# Fitting a minibinder to a Rhodococcus nucleotidyltransferase domain protein

How can one small protein cover a surface where exposed hydrocarbon lies beside clustered carboxylates? Nonpolar side chains are readily buried, whereas charged groups give up water at a cost unless they find new partners. This site on a nucleotidyltransferase domain-containing protein from Rhodococcus presents both to an 83-residue minibinder. All structures and binding outcomes here are computed, not measured.

Target sequence: MTGDPEIEHHSGKPRTADTDRLLAVLAAHRSGLRDLAHTYCARDIHVFGSVARGDAGPRSDIDLLASFNGPDYEQLMAMLGFAEQLTELLGVAVDVIARELSVDFVPGPTIALEM

Starting binder sequence: SLKRLPSPDAGPANLRAAERALRIAERYRERFRRRMRREMRETGLPAEETTAGRILRVTLEEIARVEEVIEGMRRHRREHGLQ

Structure prediction before any mutation:
């Protein structure tokens, strides 16, 4: 993946094939993803990282930002459990960041997951 | 904040839940470190600017908070002769 003259200063490149593949994996498992989100009370789920930027590679993870309920330890448990179960569901590594546990985290571009 | 975590005098079920959280977070930490190294090589970014590096920093902060809770629970149980 490389830039070209029209985007030498900024993004504008086509999405990589791996980005498209990972977005397709998310779409293909929409109902299972929704069920797990319900189980873990994950809300306002957004993709970030390389998939959202469009520059994912063959070994890229899916990165999700989401809100959870309860005190900090419950949110941590939900965040990690959700990531673990999504990894099993999707067959690719999934990392989840709880929005409220990570107030200083700036994710860059995001894509809202329609659930 | 530590006010949102289980009280140090919480019973053994809360201690076990916190210990499970820590074990899961340790596995996650190792995965993020590997991702961070891969991203650094692929992008040329310093560790703290990679996606995995940003996530790792946040995860380590939460691990430290959970560790404080666990130590508090263990200290409370020792002081009161509990298991």
């Amino acid at each position: 993946m490389t830039g070209d003259p029209e985007i030498e200063h900024h993004s504008g490149k086509p999405r990589t094939a791996d980005t498209d593949r990972l977005l397709a994996v998310l779409a293909a498992h929409r109902s299972g993803l929704r069920d797990l989100a319900h189980t873990y009370c994950a809300r306002d789920i957004h993709v970030f990282g390389s998939v959202a930027r469009g520059d994912a590679g063959p070994r890229s993870d899916i990165d999700l930002l989401a809100s959870f309920n309860g005190p900090d330890y419950e949110q941590l448990m939900a965040m990690l459990g959700f990531a673990e179960q999504l990894t099993e569901l999707l067959g690719v590594a999934v990392d989840v960041i709880a929005r409220e546990l990570s107030v200083d985290f700036v994710p860059g571009p995001t894509i809202a997951l329609e659930m | 904040s530590l006010k949102r975590l289980p009280s140090p005098d919480a019973g053994p079920a809360n201690l076990r839940a916190a210990e499970r959280a820590l074990r899961i977070a340790e596995r996650y930490r190792e995965r993020f470190r590997r991702r961070m190294r891969r991203e650094m090589r692929e992008t040329g970014l310093p560790a703290e600017e990679t996606t995995a590096g940003r996530i790792l920093r946040v995860t380590l902060e939460e691990i430290a908070r959970v560790e404080e809770v666990i130590e508090g629970m263990r200290r409370h149980r020792r002081e009161h002769g509990l298991q």

The binder meets the target with an N-terminal loop and two helices. Each trial makes its substitutions in the binder, starting from the best design so far.

## Trial 1: A21M and Y28F

Problem: In helix 1, Ala21 rests on target Met77, and Tyr28 on target Leu80 and Ala83. What is the predicted binding outcome of A21M with Y28F?

Solution: No meaningful shift, so the starting design stays. Met21 additionally reaches target Leu80, while Phe28 keeps that leucine but loses target Ala83. The substitutions may both be neutral, or may offset each other.

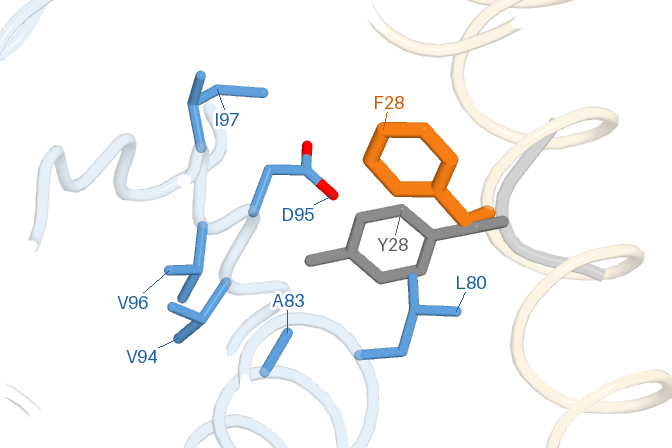
Y28F is shown with the old side chain gray, the new one orange, and target Leu80, Ala83 and Val94 to Ile97 blue. The close-ups each come from a single predicted structure, whose polar contacts are dashed; the text goes by what most predictions agree on, which may be fewer bonds.

## Trial 2: R35N

Problem: Arg35 in helix 1 forms salt bridges with target Asp61, Asp63 and Asp95. Does R35N undermine what the starting design already does well?

Solution: Yes, it undermines predicted binding, and the variant has no reliable bound structure. Asparagine, short and neutral, probably cannot replace a long cation amid these carboxylates.

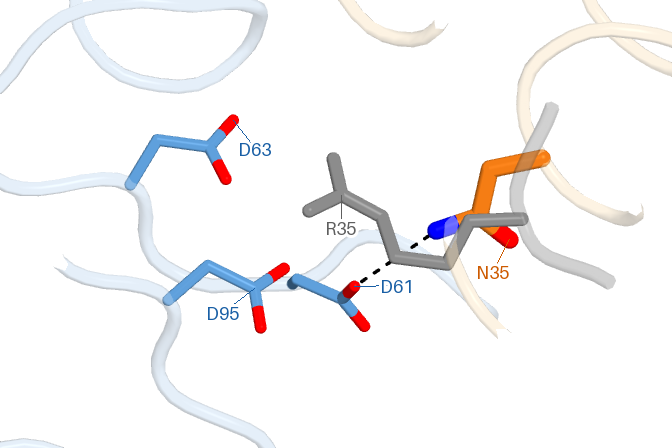
R35N is shown with target Asp61, Asp63 and Asp95.

## Trial 3: R31H and R38E

Problem: In helix 1, Arg31 grazes target Thr87 and Ala93 to Asp95, while Arg38 lies against target Arg59 despite their like charges. Where does the R31H and R38E variant stand relative to the starting design?

Solution: Behind it in predicted binding, with its placement uncertain. Glutamate facing arginine looks attractive on paper, but the pair of substitutions fails to help, and either could be responsible.

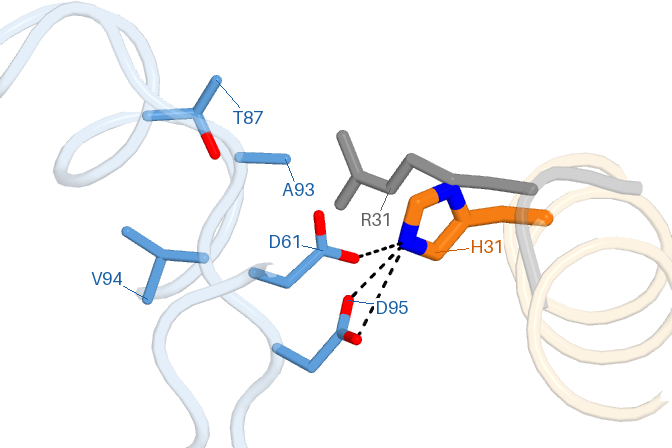
R31H appears beside target Asp61, Thr87 and Ala93 to Asp95.

## Trial 4: Y28R

Problem: Tyr28 lays its ring against target Leu80 and Ala83. What is the binding outcome of placing a cation here with Y28R?

Solution: A predicted improvement, and Y28R is carried forward. Arg28 hydrogen bonds to the backbone of target Val96. Elsewhere, binder Pro8 meets target Tyr73 and binder Ile55 meets target Phe105. Arginine's flexible reach probably lets it serve a carbonyl on the target strand that neither tyrosine nor phenylalanine engages.

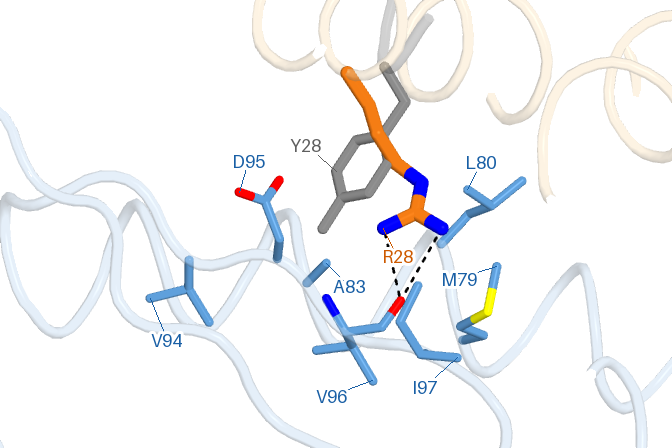
Y28R appears among target Met79, Leu80, Ala83 and Val94 to Ile97.

## Trial 5: R38Y

Problem: Binder Arg38 still presses against the positively charged target Arg59. Does R38Y, which removes that like-charge pairing, undermine the best design so far?

Solution: Yes, predicted binding falls sharply, and no dependable complex emerges. Arginines can stack despite their charge, so this contact may be useful. The target's nearby aspartates may also favor a cation.

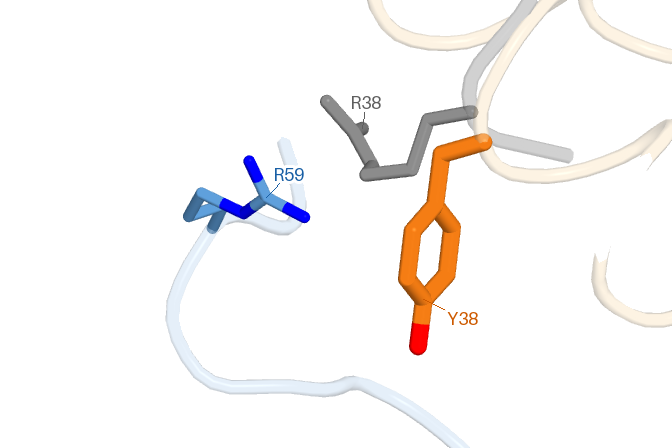
R38Y is shown near target Arg59, with the variant laid onto the earlier design's pose.

## Trial 6: L5Y

Problem: Leu5, in the N-terminal loop, only brushes target Asp72 and Tyr73. Where does L5Y stand relative to the best design so far?

Solution: Level with it in predicted binding, so leucine stays. Tyr5 makes no lasting target contact, suggesting that this side chain contributes little to the interface.

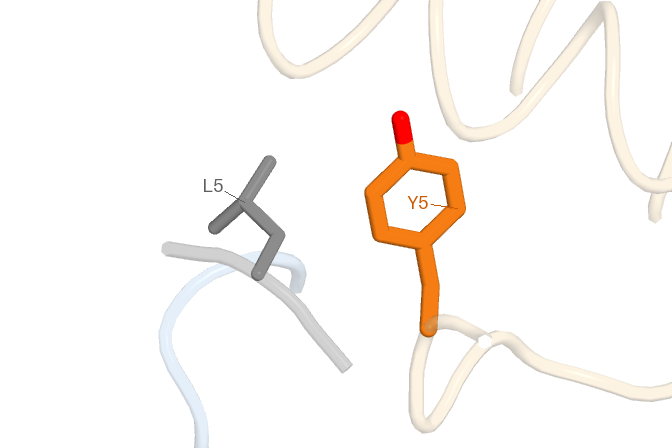
L5Y is shown with the old binder laid onto the new pose and no target residue close enough to draw.

## Trial 7: K3R and E62Q

Problem: Lys3 in the loop has no steady partner, and Glu62 in helix 2 leans on target Leu76. What is the binding outcome of K3R with E62Q?

Solution: No meaningful shift is predicted, and neither is kept. Arg3 also finds no partner, while Gln62 touches target Leu76 and Met79. Position 62 may act more through shape than charge.

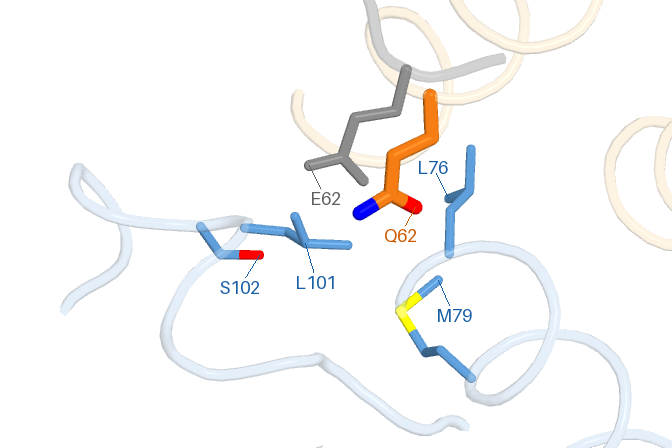
E62Q is drawn with target Leu76, Met79, Leu101 and Ser102.

## Trial 8: R4E and R65Y

Problem: Arg4 in the loop now only skims target Asp72, and Arg65 in helix 2 holds no stable target contact. Do R4E and R65Y undermine the best design so far?

Solution: No, they build on it with a large predicted gain, and both are carried forward. Tyr65 nestles against target Tyr73 and Leu76 and hydrogen bonds to the former's backbone. Glu4 uses its own backbone to hydrogen bond with target Asp72, despite their like charges.

Binder Pro8 leaves target Tyr73, but the N-terminus settles in: Ser1 pairs backbones with target Glu100, and Leu2 covers target Leu76 and Leu101. The substitutions may seat the loop together, though this trial cannot divide the credit.

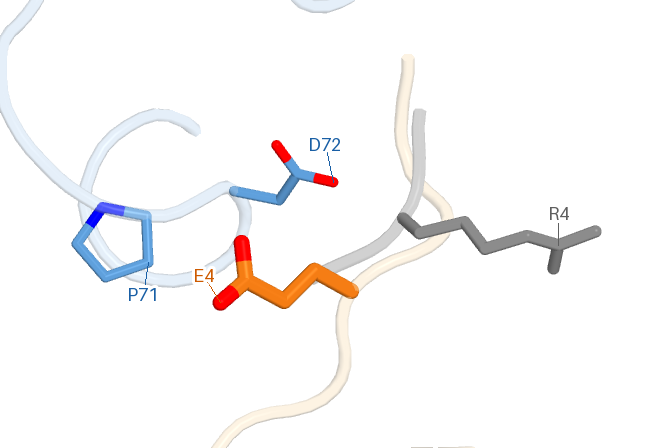
R4E is shown near target Pro71 and Asp72, with the old binder laid onto the new pose.

## Trial 9: L2Q and R31E

Problem: Leu2 sits on target Leu76 and Leu101, and Arg31 now forms a salt bridge with target Asp95. Where does the L2Q and R31E variant stand against the best design so far?

Solution: Far behind in predicted binding, with no well-defined complex. Glutamine brings an amide to a greasy patch, and glutamate sets acid against acid. Either could account for the loss.

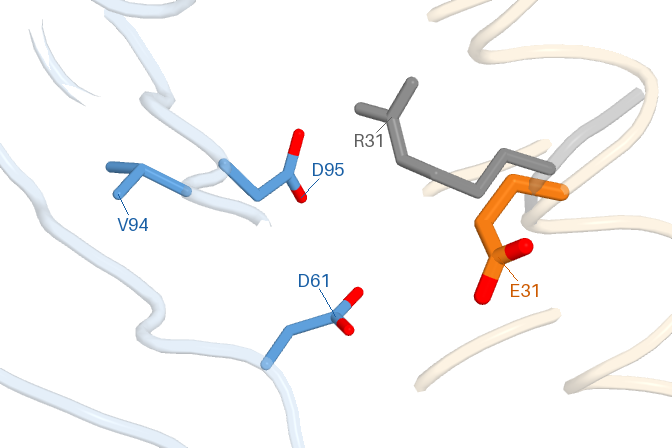
R31E appears beside target Asp61, Val94 and Asp95.

## Trial 10: R28F and I55T

Problem: Arg28 bonds to the backbone of target Val96, while Ile55 in helix 2 fits against target Phe48, Ile97 and Phe105. What is the binding outcome of R28F with I55T?

Solution: A large predicted reduction, and the binder cannot be placed reliably. Phenylalanine lacks a side-chain hydrogen bond donor, and threonine offers less hydrocarbon than isoleucine. Both plausibly hurt, in unknown proportions.

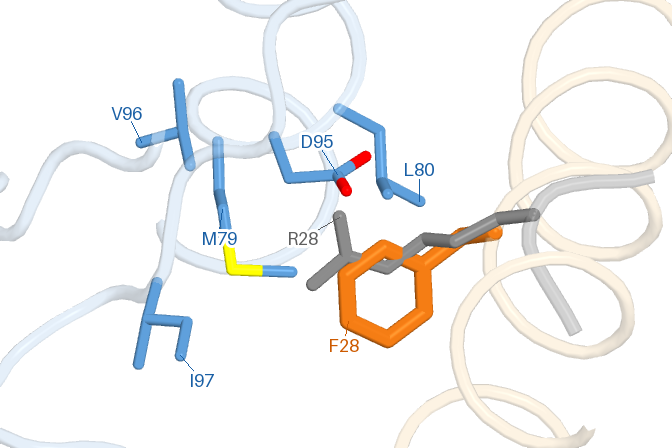
R28F is drawn with target Met79, Leu80 and Asp95 to Ile97.

## Trial 11: Y65F

Problem: Tyr65 contacts target Tyr73 and Leu76 and hydrogen bonds to the target backbone. Does deleting its hydroxyl with Y65F undermine the design?

Solution: Yes, predicted binding weakens. Phe65 keeps both neighbors and adds target Asp72, but the hydrogen bond disappears. Binder Ser1 and Lys3 also lose their backbone bonds, and Leu2 leaves target Leu76. The hydroxyl may hold the ring in a position that lets the loop dock.

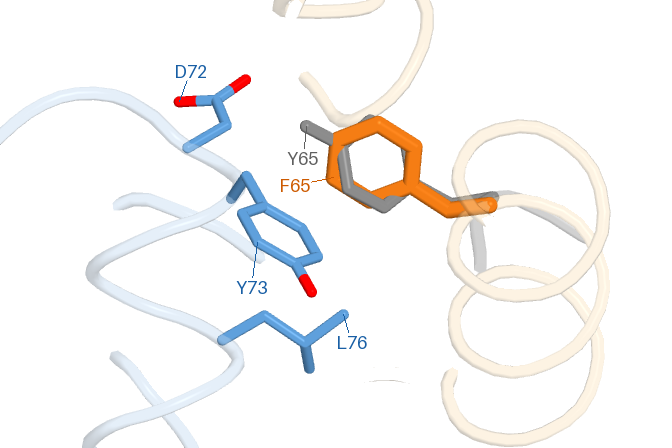
Y65F is shown with target Asp72, Tyr73 and Leu76.

## Trial 12: Y65W

Problem: Y65W puts a larger ring system where Tyr65 meets target Tyr73 and Leu76. Where does this variant stand relative to the best design so far?

Solution: Far behind in predicted binding. Trp65 additionally reaches target Asp72 and Leu101, yet loses the same hydrogen bond and loop contacts as Phe65. Its bulk may also crowd the loop, so touching more residues need not mean fitting better.

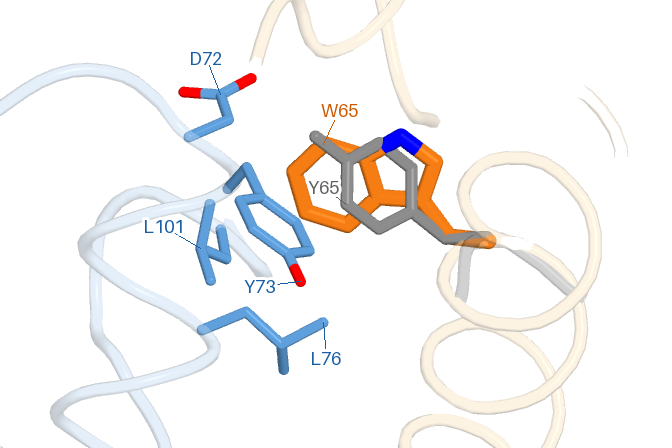
Y65W appears among target Asp72, Tyr73, Leu76 and Leu101.

## Trial 13: L2V and R31H

Problem: Leu2 spans target Leu76 and Leu101, and Arg31 pairs with target Asp95. What is the binding outcome of shortening both with L2V and R31H?

Solution: A steep predicted reduction. Val2 makes no steady contact, and binder Ser1, Lys3 and Glu4 lose their backbone bonds to the target. His31 trades the salt bridge for a hydrogen bond to target Asp61. Reach may matter at both positions, but neither is tested alone.

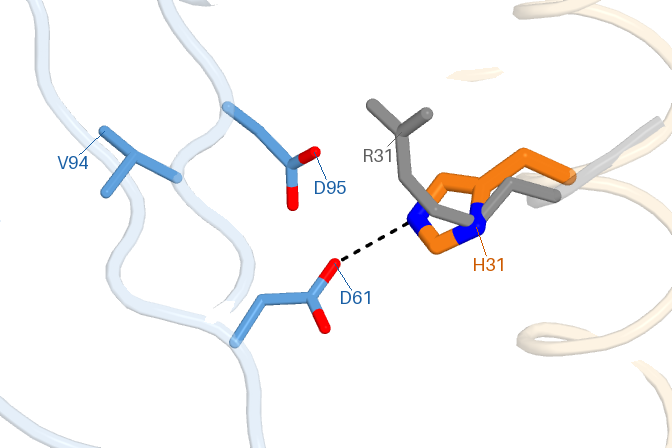
R31H is drawn with target Asp61, Val94 and Asp95.

## Trial 14: E4F

Problem: Glu4 bonds through its backbone to target Asp72, bringing the two acids close. Does the uncharged ring of E4F undermine the best design so far?

Solution: Yes, severely, according to the prediction. Phe4 finds no stable partner, and binder Leu2, Lys3 and Pro6 lose contacts too. A side chain can apparently matter by shaping a loop, even when the backbone makes the hydrogen bond.

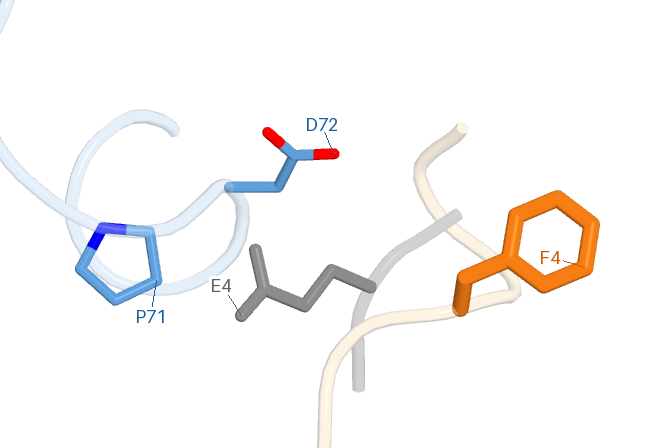
E4F appears near target Pro71 and Asp72.

## Trial 15: R31Y and T51Q

Problem: Arg31 bridges to target Asp95, and Thr51 in helix 2 hydrogen bonds to target Arg53. Where does the R31Y and T51Q variant stand against the best design so far?

Solution: Far behind in predicted binding, without a trustworthy bound structure. Tyrosine cannot form the salt bridge, and glutamine may overshoot threonine's partner. Their effects cannot be separated.

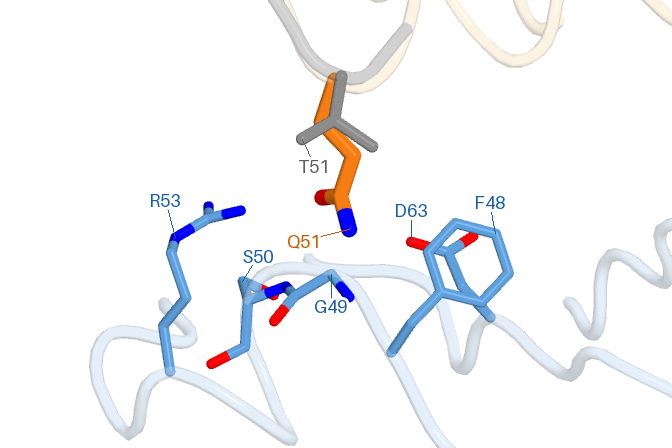
T51Q is shown near target Phe48, Arg53 and Asp63, with the variant laid onto the earlier design's pose.

## Trial 16: R28S

Problem: Arg28 stretches from helix 1 to the backbone of target Val96. What is the binding outcome of R28S, which offers a much smaller hydrogen bond donor?

Solution: A large predicted reduction, leaving the binder's position unresolved. Serine is probably too short to span the gap. This single substitution reinforces the case for arginine here.

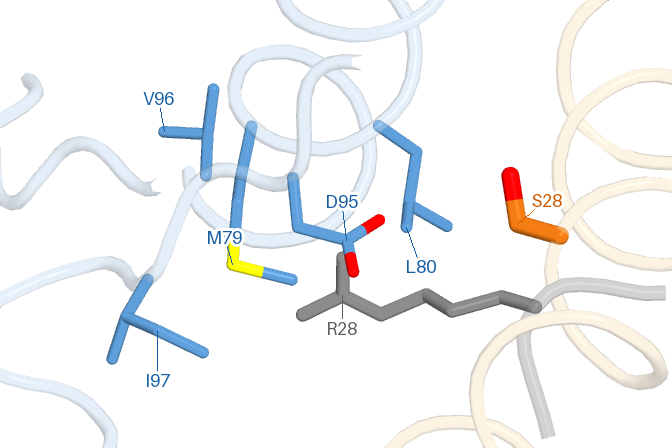
R28S is shown with target Met79, Leu80 and Asp95 to Ile97.

## Trial 17: V69M

Problem: Val69 in helix 2 rests against target Tyr73. Does the longer, still nonpolar side chain of V69M undermine the design?

Solution: Yes, predicted binding drops greatly. Met69 still touches target Tyr73, now joined by binder Pro8, but Glu4 loses its hold on target Asp72. The local contact does not explain the drop, though the extra length may disturb the loop.

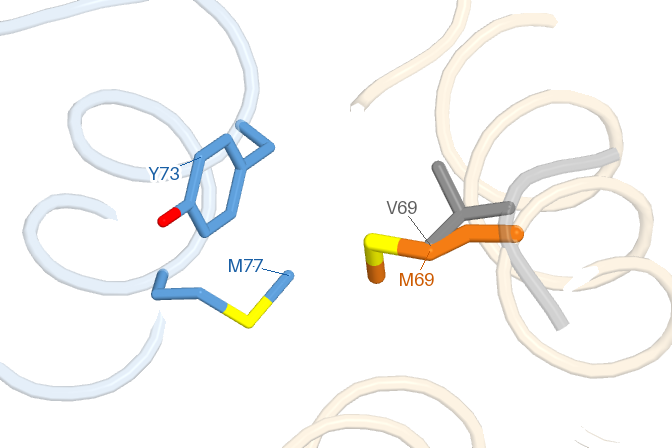
V69M appears beside target Tyr73 and Met77.

## Trial 18: F32L

Problem: Phe32 in helix 1 lies against target Asp95. Where does F32L stand relative to the best design so far?

Solution: Ahead of it in predicted binding, and F32L is kept. Leu32 hardly touches target Asp95, which gains a salt bridge from binder Arg28. Glu4's charge no longer sits close to target Asp72, and binder Arg54 leaves target Phe105. Removing the ring probably gives the aspartate room for a more suitable, charged partner.

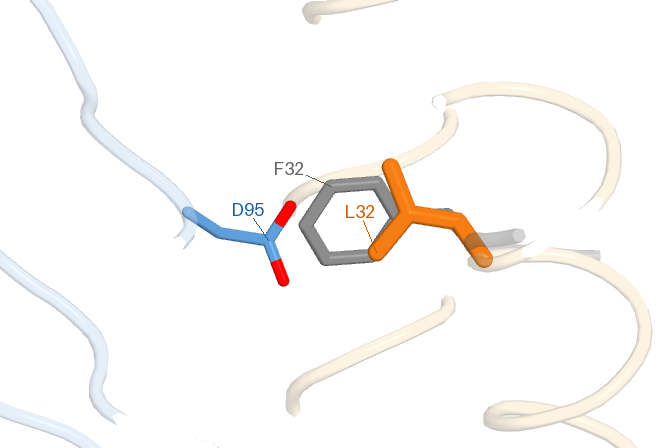
F32L is drawn with target Asp95.

## The resulting design

The best design overall carries R4E, Y28R, F32L and R65Y. It is predicted to bind far better than the start, and its interface is modelled with confidence.

Final binder sequence: SLKELPSPDAGPANLRAAERALRIAERRRERLRRRMRREMRETGLPAEETTAGRILRVTLEEIAYVEEVIEGMRRHRREHGLQ

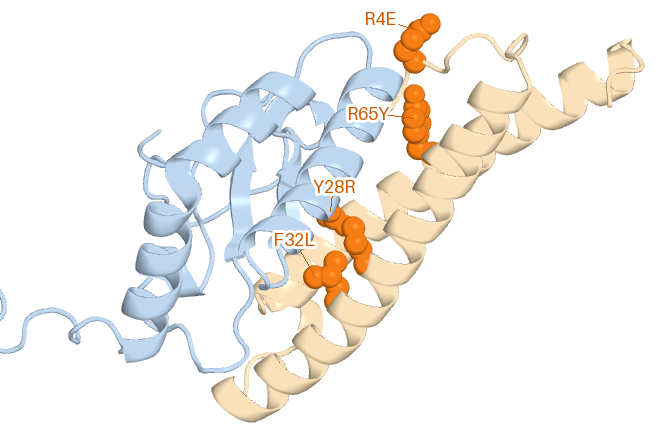
The whole final complex shows the target in pale blue, the binder in pale orange, and side chains that differ from the start as orange spheres.

## What this target wants from a binder

Along helix 1, the predictions favor long cations. Arg28, Arg31 and Arg35 serve the cluster of target Asp61, Asp63 and Asp95, and Arg28 also bonds to the target backbone. Single substitutions support Arg28 and Arg35, whereas Arg31 is changed only in pairs. Leucine is favored over phenylalanine at position 32. Arg38 is worth keeping beside target Arg59, whose backbone it hydrogen bonds to in the final model.

Along helix 2, they favor closely sized side chains: tyrosine at 65, with both ring and hydroxyl, and compact valine at 69, both against target Tyr73. Ile55 covers target Phe48, Ile97 and Phe105, and Thr51 bonds to target Arg53, although neither position is tested alone.

In the loop, they favor Glu4 and, less certainly, Leu2, in an arrangement that lays the binder's backbone against target Asp72 and Glu100. Positions 3, 5, 21 and 62 appear to tolerate the substitutions tried.

The predictions argue against shortening or neutralizing the tested arginines of helix 1, adding bulk at 65 or 69, and replacing a residue merely because it sits near a like charge.